Student: The target is a fibronectin type-III domain-containing protein from Gammaproteobacteria: MINHLGWGAHREPSRLKAPGQTRHLEAPRQGDGWIALDWKQPDEGGKAAAYKIQRREGGSETWTDAGLAMGLESTLSNQPRSIRLEFRVVAVNKTGEGEPSNGVLAML

The starting nanobody, numbered sequentially along its chain, is: QLQLVESGGGLVQAGGSMRLSCAASGSISGYLVGWHRQAPGKQRELVAAILNPYTAYDDSVKGRFTISRDNTKNTVYLQMNSLKVEDTAVYYCARRPSNRNELAYWGQGTQVTVSS

Backbone model:
Amino acid sequence: MINHLGWGAHREPSRLKAPGQTRHLEAPRQGDGWIALDWKQPDEGGKAAAYKIQRREGGSETWTDAGLAMGLESTLSNQPRSIRLEFRVVAVNKTGEGEPSNGVLAML
Amino acid sequence: QLQLVESGGGLVQAGGSMRLSCAASGSISGYLVGWHRQAPGKQRELVAAILNPYTAYDDSVKGRFTISRDNTKNTVYLQMNSLKVEDTAVYYCARRPSNRNELAYWGQGTQVTVSS
């Protein structure tokens, strides 16, 4: 039987809630142009499938994507040096994104 | 609105390779796109994700699967190598929402069957 492939994408009904807020973002280690981050999964909302790591530079209000993880830790390399940075982590699943974690300030 | 069309599935012998494609009818730039799979009797699970240029993989496929994007097209690929019988599933491509008010878009799925 040939599946009907004419339409590709469609909305999928979901019982899953978007994830809650990612918790306890920390930077246990850092070095020249790199930072190791870890965090805890949300304790509310639907299960996270992945985490977006976002960064902004000092003075900026703009958050940009800086990494992606499917676990609860990530080490980011090739980061801007000698400038104030702030990191945050957002849980994502098939339904949506959660509220961002606390921020972590760093100068690498 | 946005349409995602998976292709490339089929029957393959264990140890073999297969490449899945997810063609989008509109922009996927700036969005997280993921390959999910659902085996019989199991929940749908994310196995690989790309938020270009960043990628992430479930441990069960790390080292065997590679997600990538064609920068000149709105197409995401999943290269699957060293396939195992337990990789048998319907594979779905999805563009995930960027905030709470957006909807996820899913493809119809493509069957991958790995025979021993």

Tutor: All structures and outcomes here come from computation, not from experiment.

Student: What does Ala49→Ile + Tyr54→Ser + Leu103→Glu do to the binder?

Tutor: In CDR2, Ala49 grazes target Leu68 and Tyr54 lies against target Ala66 and Gly67, while Leu103 in CDR3 meets target Arg11. The variant ranks far worse, with no reliable binding pose. Losing the ring at 54 may matter, but the edits cannot be separated. The starting design stays as the reference.

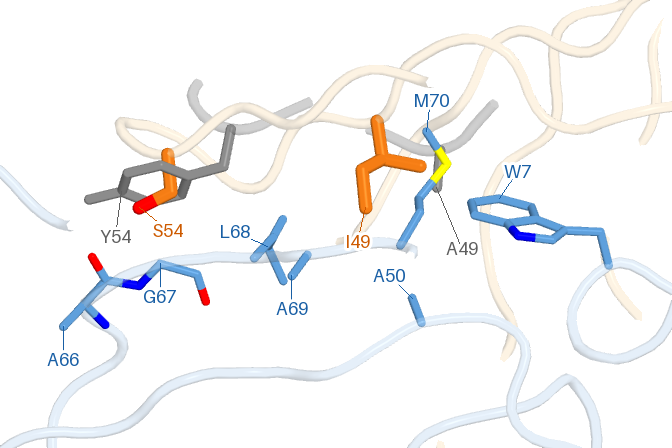
Tyr54→Ser and Ala49→Ile near target Ala66, Gly67 and Leu68, with old side chains gray, new ones orange and target residues blue. Each close-up shows one of several predicted models, with close polar atoms joined by dashes; the discussion ignores those that don't recur across predictions.

Student: What about Ser98→Thr?

Tutor: Ser98, in CDR3, only brushes target Glu97. Predicted affinity is essentially unchanged. Threonine makes the same marginal contact, so its extra methyl group probably finds little to do. The edit is not kept.

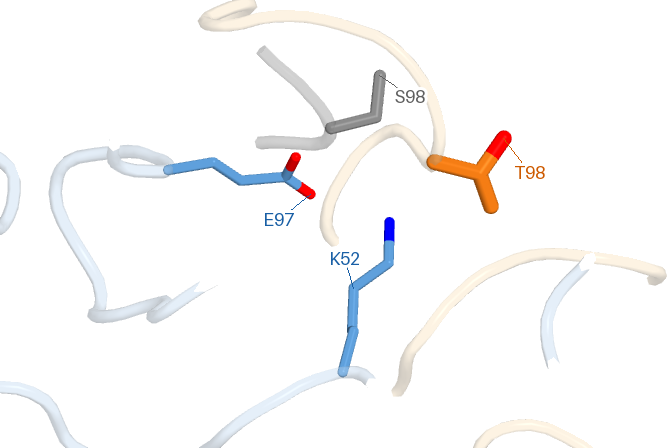
Ser98→Thr with target Lys52 and Glu97.

Student: And Leu32→Val + Tyr54→Gly + Ser98→Thr?

Tutor: Leu32, in CDR1, rests against target Lys52 and Leu68. Tyr54 covers target Ala66 and Gly67, and Ser98 is beside target Glu97. Predicted affinity decreases sharply, and no dependable pose emerges. Since Thr98 alone is neutral, suspicion falls on the shorter side chain at 32, the missing ring at 54, or both.

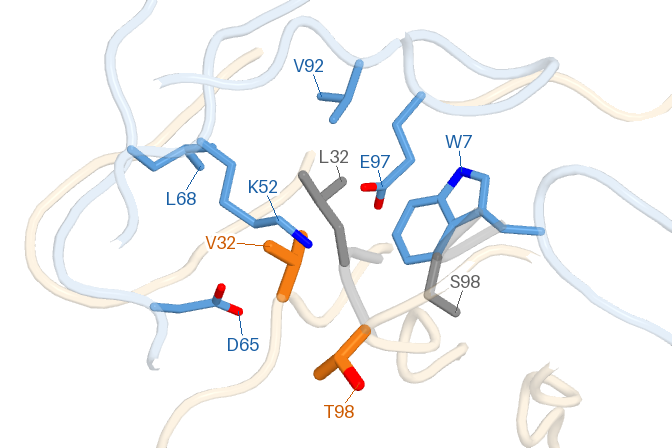
Leu32→Val and Ser98→Thr with target Lys52, Leu68 and Glu97.

Student: How does Ile50→Trp + Leu51→Asn + Tyr57→Trp fare?

Tutor: These are all in CDR2. Leu51 contacts target Lys52 and Asp65, while Ile50 and Tyr57 just reach target Leu68 and Met70, respectively. The combination is predicted to impair binding severely, leaving the binder's placement uncertain. Added bulk or a polar group at 51 could disturb the fit against the target's strands, but no single edit can be blamed.

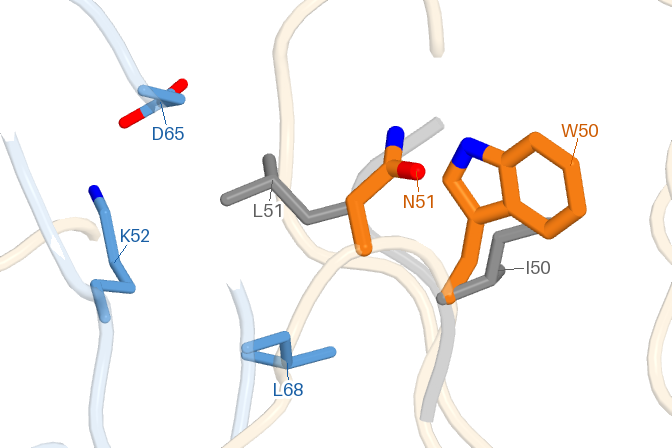
Leu51→Asn and Ile50→Trp, laid onto the reference pose, with target Lys52, Asp65 and Leu68.

Student: What happens with Leu32→Tyr + Glu102→Leu + Leu103→Asp?

Tutor: Leu32 sits against target Lys52 and Leu68. In CDR3, Glu102 has no lasting partner and Leu103 touches target Arg11. Predicted affinity is much lower, with no trustworthy pose. Tyrosine may be too large at 32, though the CDR3 edits could also be responsible. Putting an acid near the target's arginine does not rescue this combination.

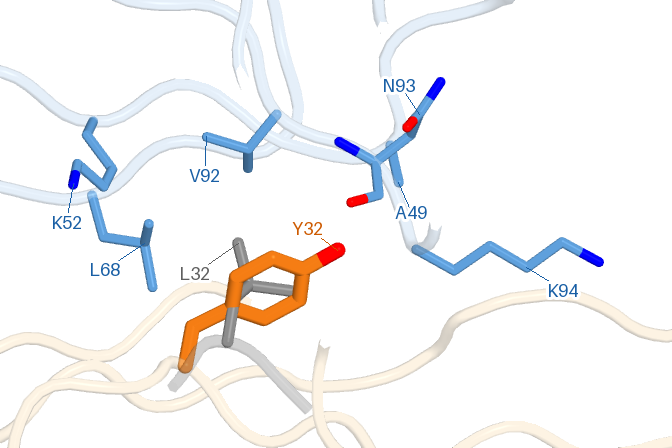
Leu32→Tyr with target Lys52, Leu68 and Val92.

Student: And Tyr54→Trp + Pro97→Asp + Arg100→Tyr?

Tutor: Tyr54 lies over target Ala66 and Gly67. In CDR3, Pro97 skims target Gly96 and Glu97, and Arg100 forms a salt bridge with target Glu99. This variant ranks far worse and cannot be placed with confidence. It enlarges a ring, frees the loop's backbone and makes CDR3 more negative near target acids, any of which might contribute.

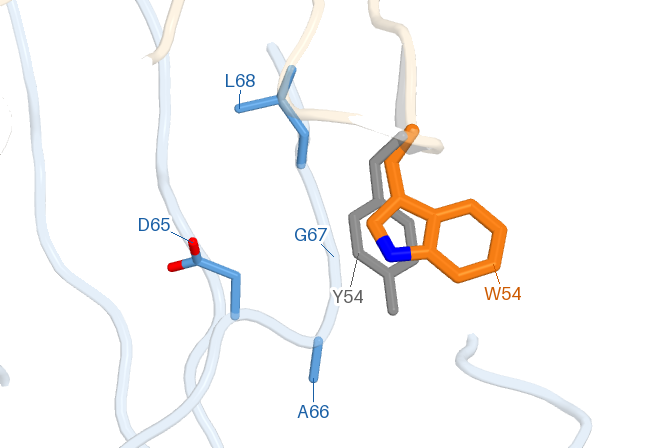
Tyr54→Trp, laid onto the reference pose, with target Asp65, Ala66, Gly67 and Leu68.

Student: What does Pro97→Glu do by itself?

Tutor: The proline has only that light contact with target Gly96 and Glu97. Replacing it decreases predicted affinity greatly, and no convincing pose remains. Proline restricts the backbone, so it may hold CDR3 in a useful shape, and an acid here may also repel target Glu97. Both ideas fit the variant containing Asp97 too.

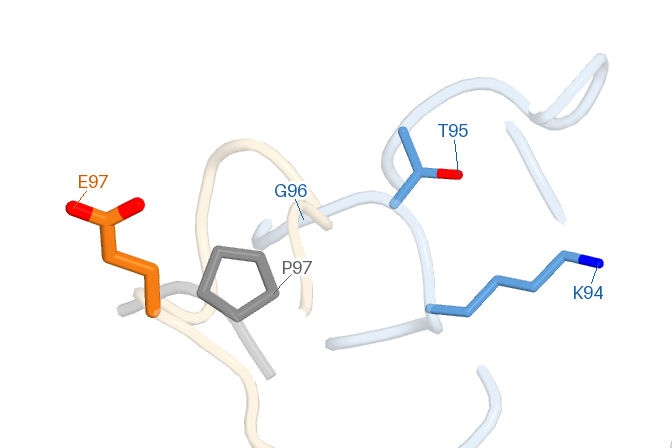
Pro97→Glu, laid onto the reference pose, with target Lys94, Thr95 and Gly96.

Student: How about Leu32→Ile?

Tutor: Leu32 leans on Lys52 and Leu68 in the target's strands. Predicted affinity increases greatly, and this variant becomes the reference. Isoleucine keeps both partners, but the pose shifts. Binder Trp106 gains contact with target His10, and binder Gln108 with target Trp7. Meanwhile binder Arg96 leaves target Lys94, and binder Arg100 loses its salt bridge. Isoleucine is as large and hydrophobic as leucine but branches closer to the backbone, so its shape probably seats the binder better.

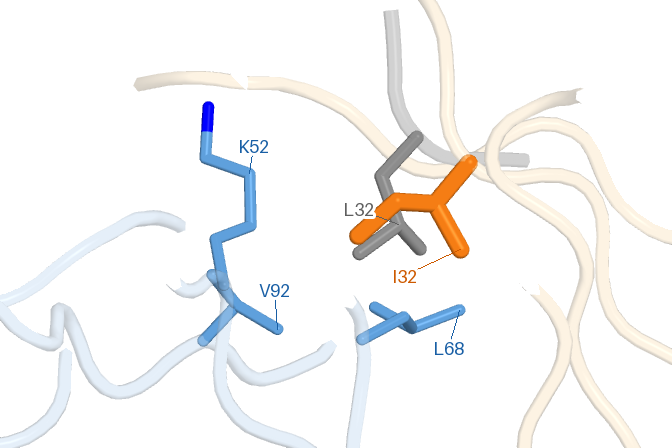
Leu32→Ile with target Lys52, Leu68 and Val92.

Student: From that reference, what does Tyr54→Phe + Arg96→Phe + Ser98→Thr give?

Tutor: Tyr54 now spans target Asp65, Ala66 and Gly67. Arg96, in CDR3, rests on target Asn93 and hydrogen-bonds to its backbone, and Ser98 grazes target Glu97. The variant is predicted to improve binding substantially, so all three edits join Ile32 in the reference.

Phe54 and Thr98 keep their predecessors' contacts. Phe96 gives up the hydrogen bond and settles against target Ala49, Val92 and Asn93, while binder Trp106 loses target His10. A ring covering nonpolar alanine and valine is a plausible source of the gain, although that edit is not isolated.

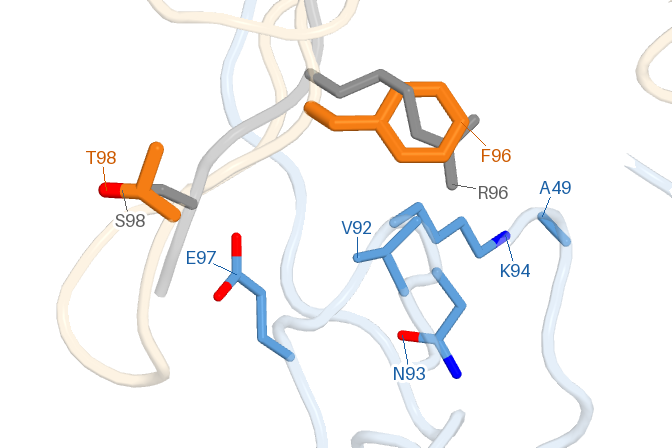
Arg96→Phe and Ser98→Thr with target Ala49, Val92, Asn93 and Glu97.

Student: What about Thr98→Val?

Tutor: Thr98 hardly reaches target Glu97. The variant ranks about level, so threonine stays. Valine is just as peripheral, suggesting that the hydroxyl is dispensable. The pose does move: binder Ala104 gains target Lys94, while binder Leu103, Tyr105 and Gln108 lose target Arg11, Ala9 and Trp7, respectively.

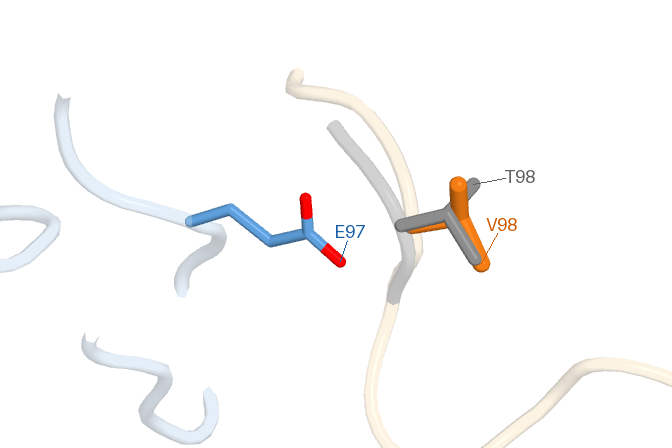
Thr98→Val with target Glu97.

Student: And Leu51→Ile?

Tutor: In the reference, Leu51 touches target Lys52, Asp65 and Leu68. Predicted affinity holds steady, and the edit is not adopted. Isoleucine retains only target Leu68, so the other contacts may add little. The same swap that matters so much at 32 is neutral here.

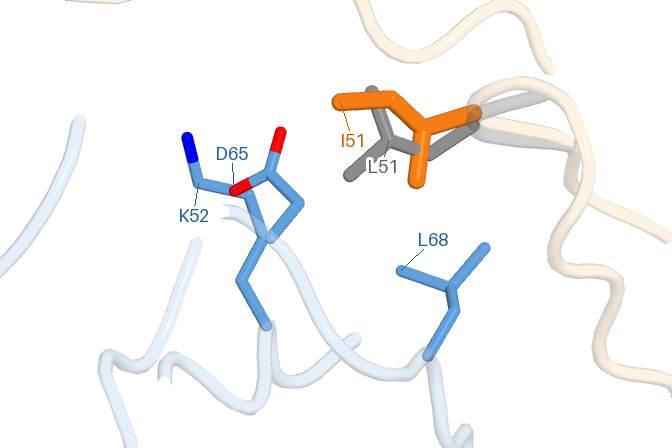
Leu51→Ile with target Lys52, Asp65 and Leu68.

Student: What does Leu103→Gln change?

Tutor: Leu103 lies against target Arg11. There is no appreciable predicted effect on binding, and the reference stands. Glutamine finds no stable partner, and in a shifted pose binder Ala104 meets target Lys94 while binder Tyr105 and Gln108 lose their contacts with target Ala9 and Trp7. The leucine's contact seems replaceable, although that does not show whether an acid alone would be tolerated.

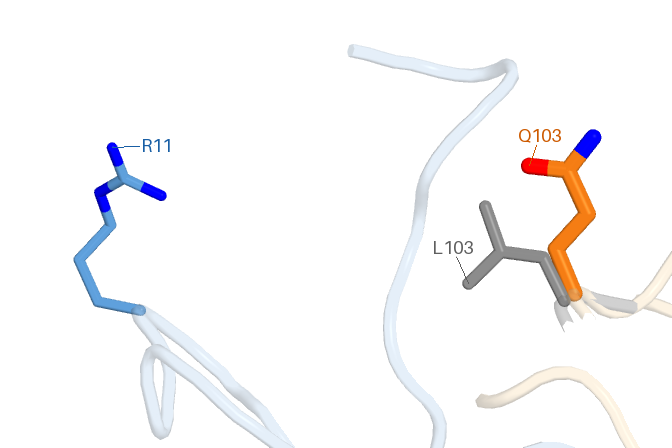
Leu103→Gln with target Arg11.

Student: How does Arg100→Tyr do alone?

Tutor: Arg100 now rests on target Ala18. Predicted affinity is about the same, so arginine remains. Tyrosine makes no persistent contact, which suggests that this position contributes little in the current pose. The earlier variant containing Tyr100 starts from a design with a salt bridge here, so the two cases are not directly comparable.

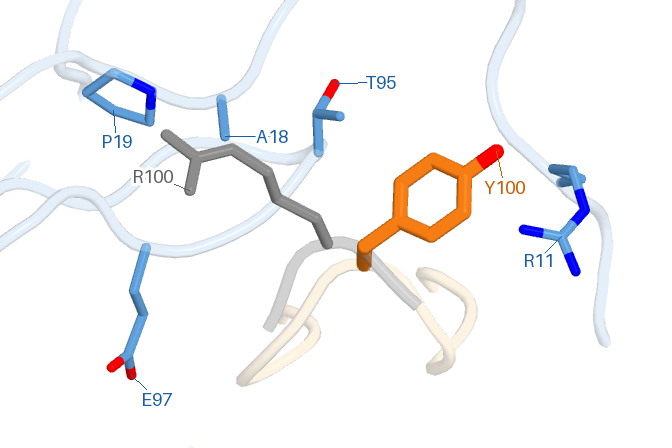
Arg100→Tyr with target Arg11, Ala18 and Pro19.

Student: What about Pro53→Asp + Thr98→Ser + Ala104→Ser?

Tutor: Pro53, in CDR2, has no regular contact with the target. Thr98 brushes target Glu97, and Ala104, in CDR3, grazes target His10 and Lys94. The variant ranks alongside the reference and is not carried forward. Asp53 stays unengaged and Ser98 marginal, while Ser104 presses on target Lys94 and binder Gln108 loses target Trp7. These changes may be minor or may offset one another.

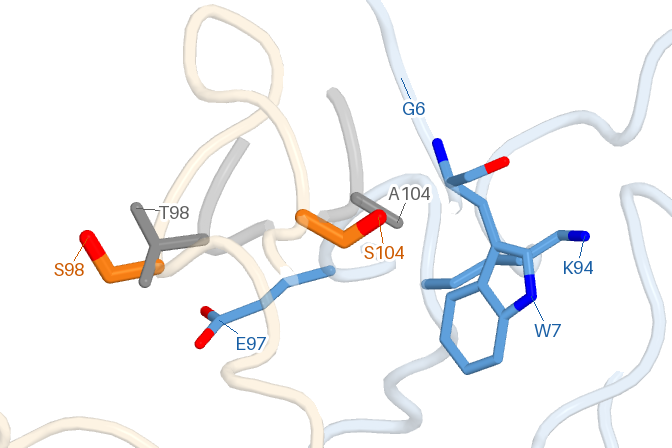
Ala104→Ser and Thr98→Ser with target Trp7, Lys94 and Glu97.

Student: And Pro53→Gly + Phe54→Tyr + Phe96→Tyr?

Tutor: Pro53 lacks a steady partner, Phe54 covers target Asp65 through Gly67, and Phe96 meets target Ala49, Val92 and Asn93. Predicted affinity is much the same, and the reference is retained. Gly53 stays clear of the target, and Tyr54 covers the same stretch. Tyr96 keeps target Ala49 and Asn93 but trades Val92 for Lys94, which binder Ala104 also reaches. Positions 54 and 96 both appear to accept a ring with or without a hydroxyl.

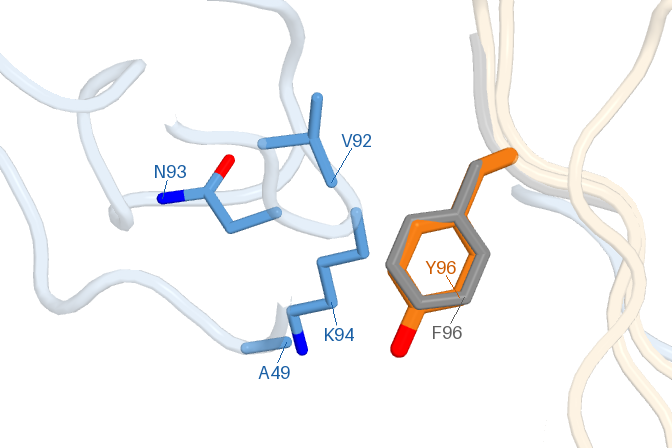
Phe96→Tyr with target Ala49, Val92, Asn93 and Lys94.

Student: What is the effect of Tyr57→Trp?

Tutor: Tyr57 makes glancing contact with target Met70. The ranking scarcely moves, so tyrosine stays. Tryptophan touches that methionine just as lightly, so there seems to be room but little to gain. This hints that the edits at 50 or 51 hurt the earlier variant containing Trp57, although the reference differs.

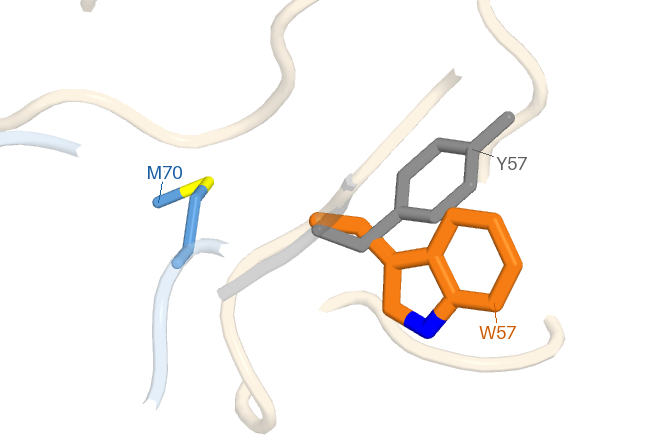
Tyr57→Trp with target Met70.

Student: How about Ala56→Pro?

Tutor: Ala56, in CDR2, nestles against target Leu68, Ala69 and Met70. The edit is predicted to impair binding heavily and is dropped. There is no reliable pose to inspect, but proline removes a backbone hydrogen-bond donor and constrains the chain, which could spoil a close approach to the target's strand.

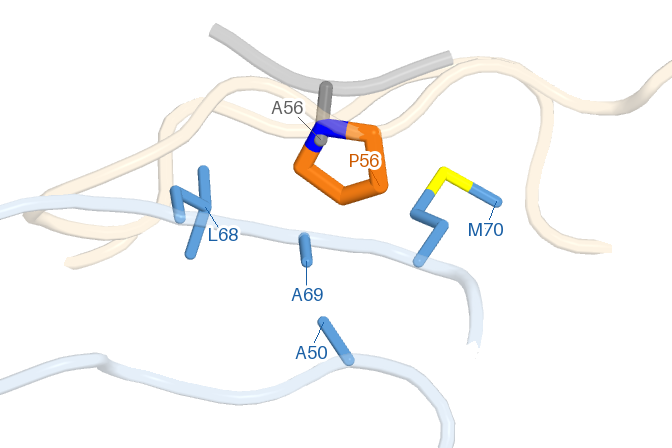
Ala56→Pro, laid onto the reference pose, with target Leu68, Ala69 and Met70.

Student: Which design ranks best overall?

Tutor: The one carrying Leu32→Ile + Tyr54→Phe + Arg96→Phe + Ser98→Thr, with a confidently modelled interface and far higher predicted affinity than the start: QLQLVESGGGLVQAGGSMRLSCAASGSISGYIVGWHRQAPGKQRELVAAILNPFTAYDDSVKGRFTISRDNTKNTVYLQMNSLKVEDTAVYYCARFPTNRNELAYWGQGTQVTVSS

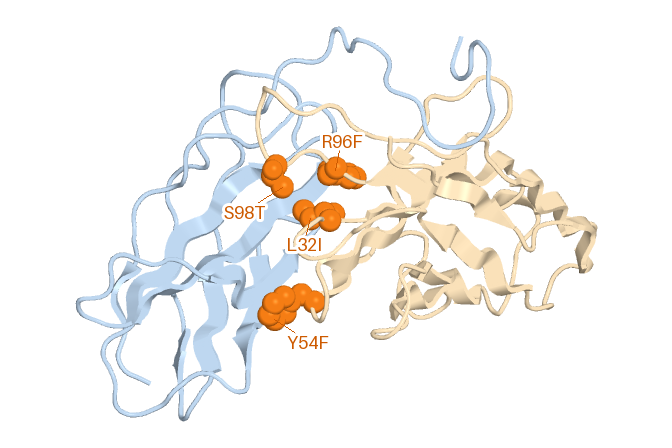
The whole final complex, with the target pale blue, the binder pale orange and the side chains that differ from the start as orange spheres.

Student: So what does this target want from a binder?

Tutor: The predictions favor closely fitting, mostly nonpolar side chains against its strands. At binder position 32 they favor isoleucine, which in the final design touches target Lys52, Leu68 and Val92. They favor phenylalanine or tyrosine at 54, where the small target residues Ala66 and Gly67 probably leave room for a flat ring, and at 96, beside target Ala49 and Asn93. The evidence for both rings comes from combined edits. Binder Ala56 and leucine or isoleucine at 51 complete the cover around target Leu68. Framework Leu46 meets target Ala49 and Met70, though no variant tests it.

The predictions also favor keeping binder Pro97, despite its light contact at the start, while positions 53, 57, 98, 100, 103 and 104 tolerate some change without gain. The clearest things to avoid are proline at 56 and glutamate at 97. Serine, glycine or tryptophan at 54, valine or tyrosine at 32, added bulk at 49 or 50, asparagine at 51 and acids at 103 also deserve caution, but they appear only in combinations that rank far worse, so their individual effects remain uncertain.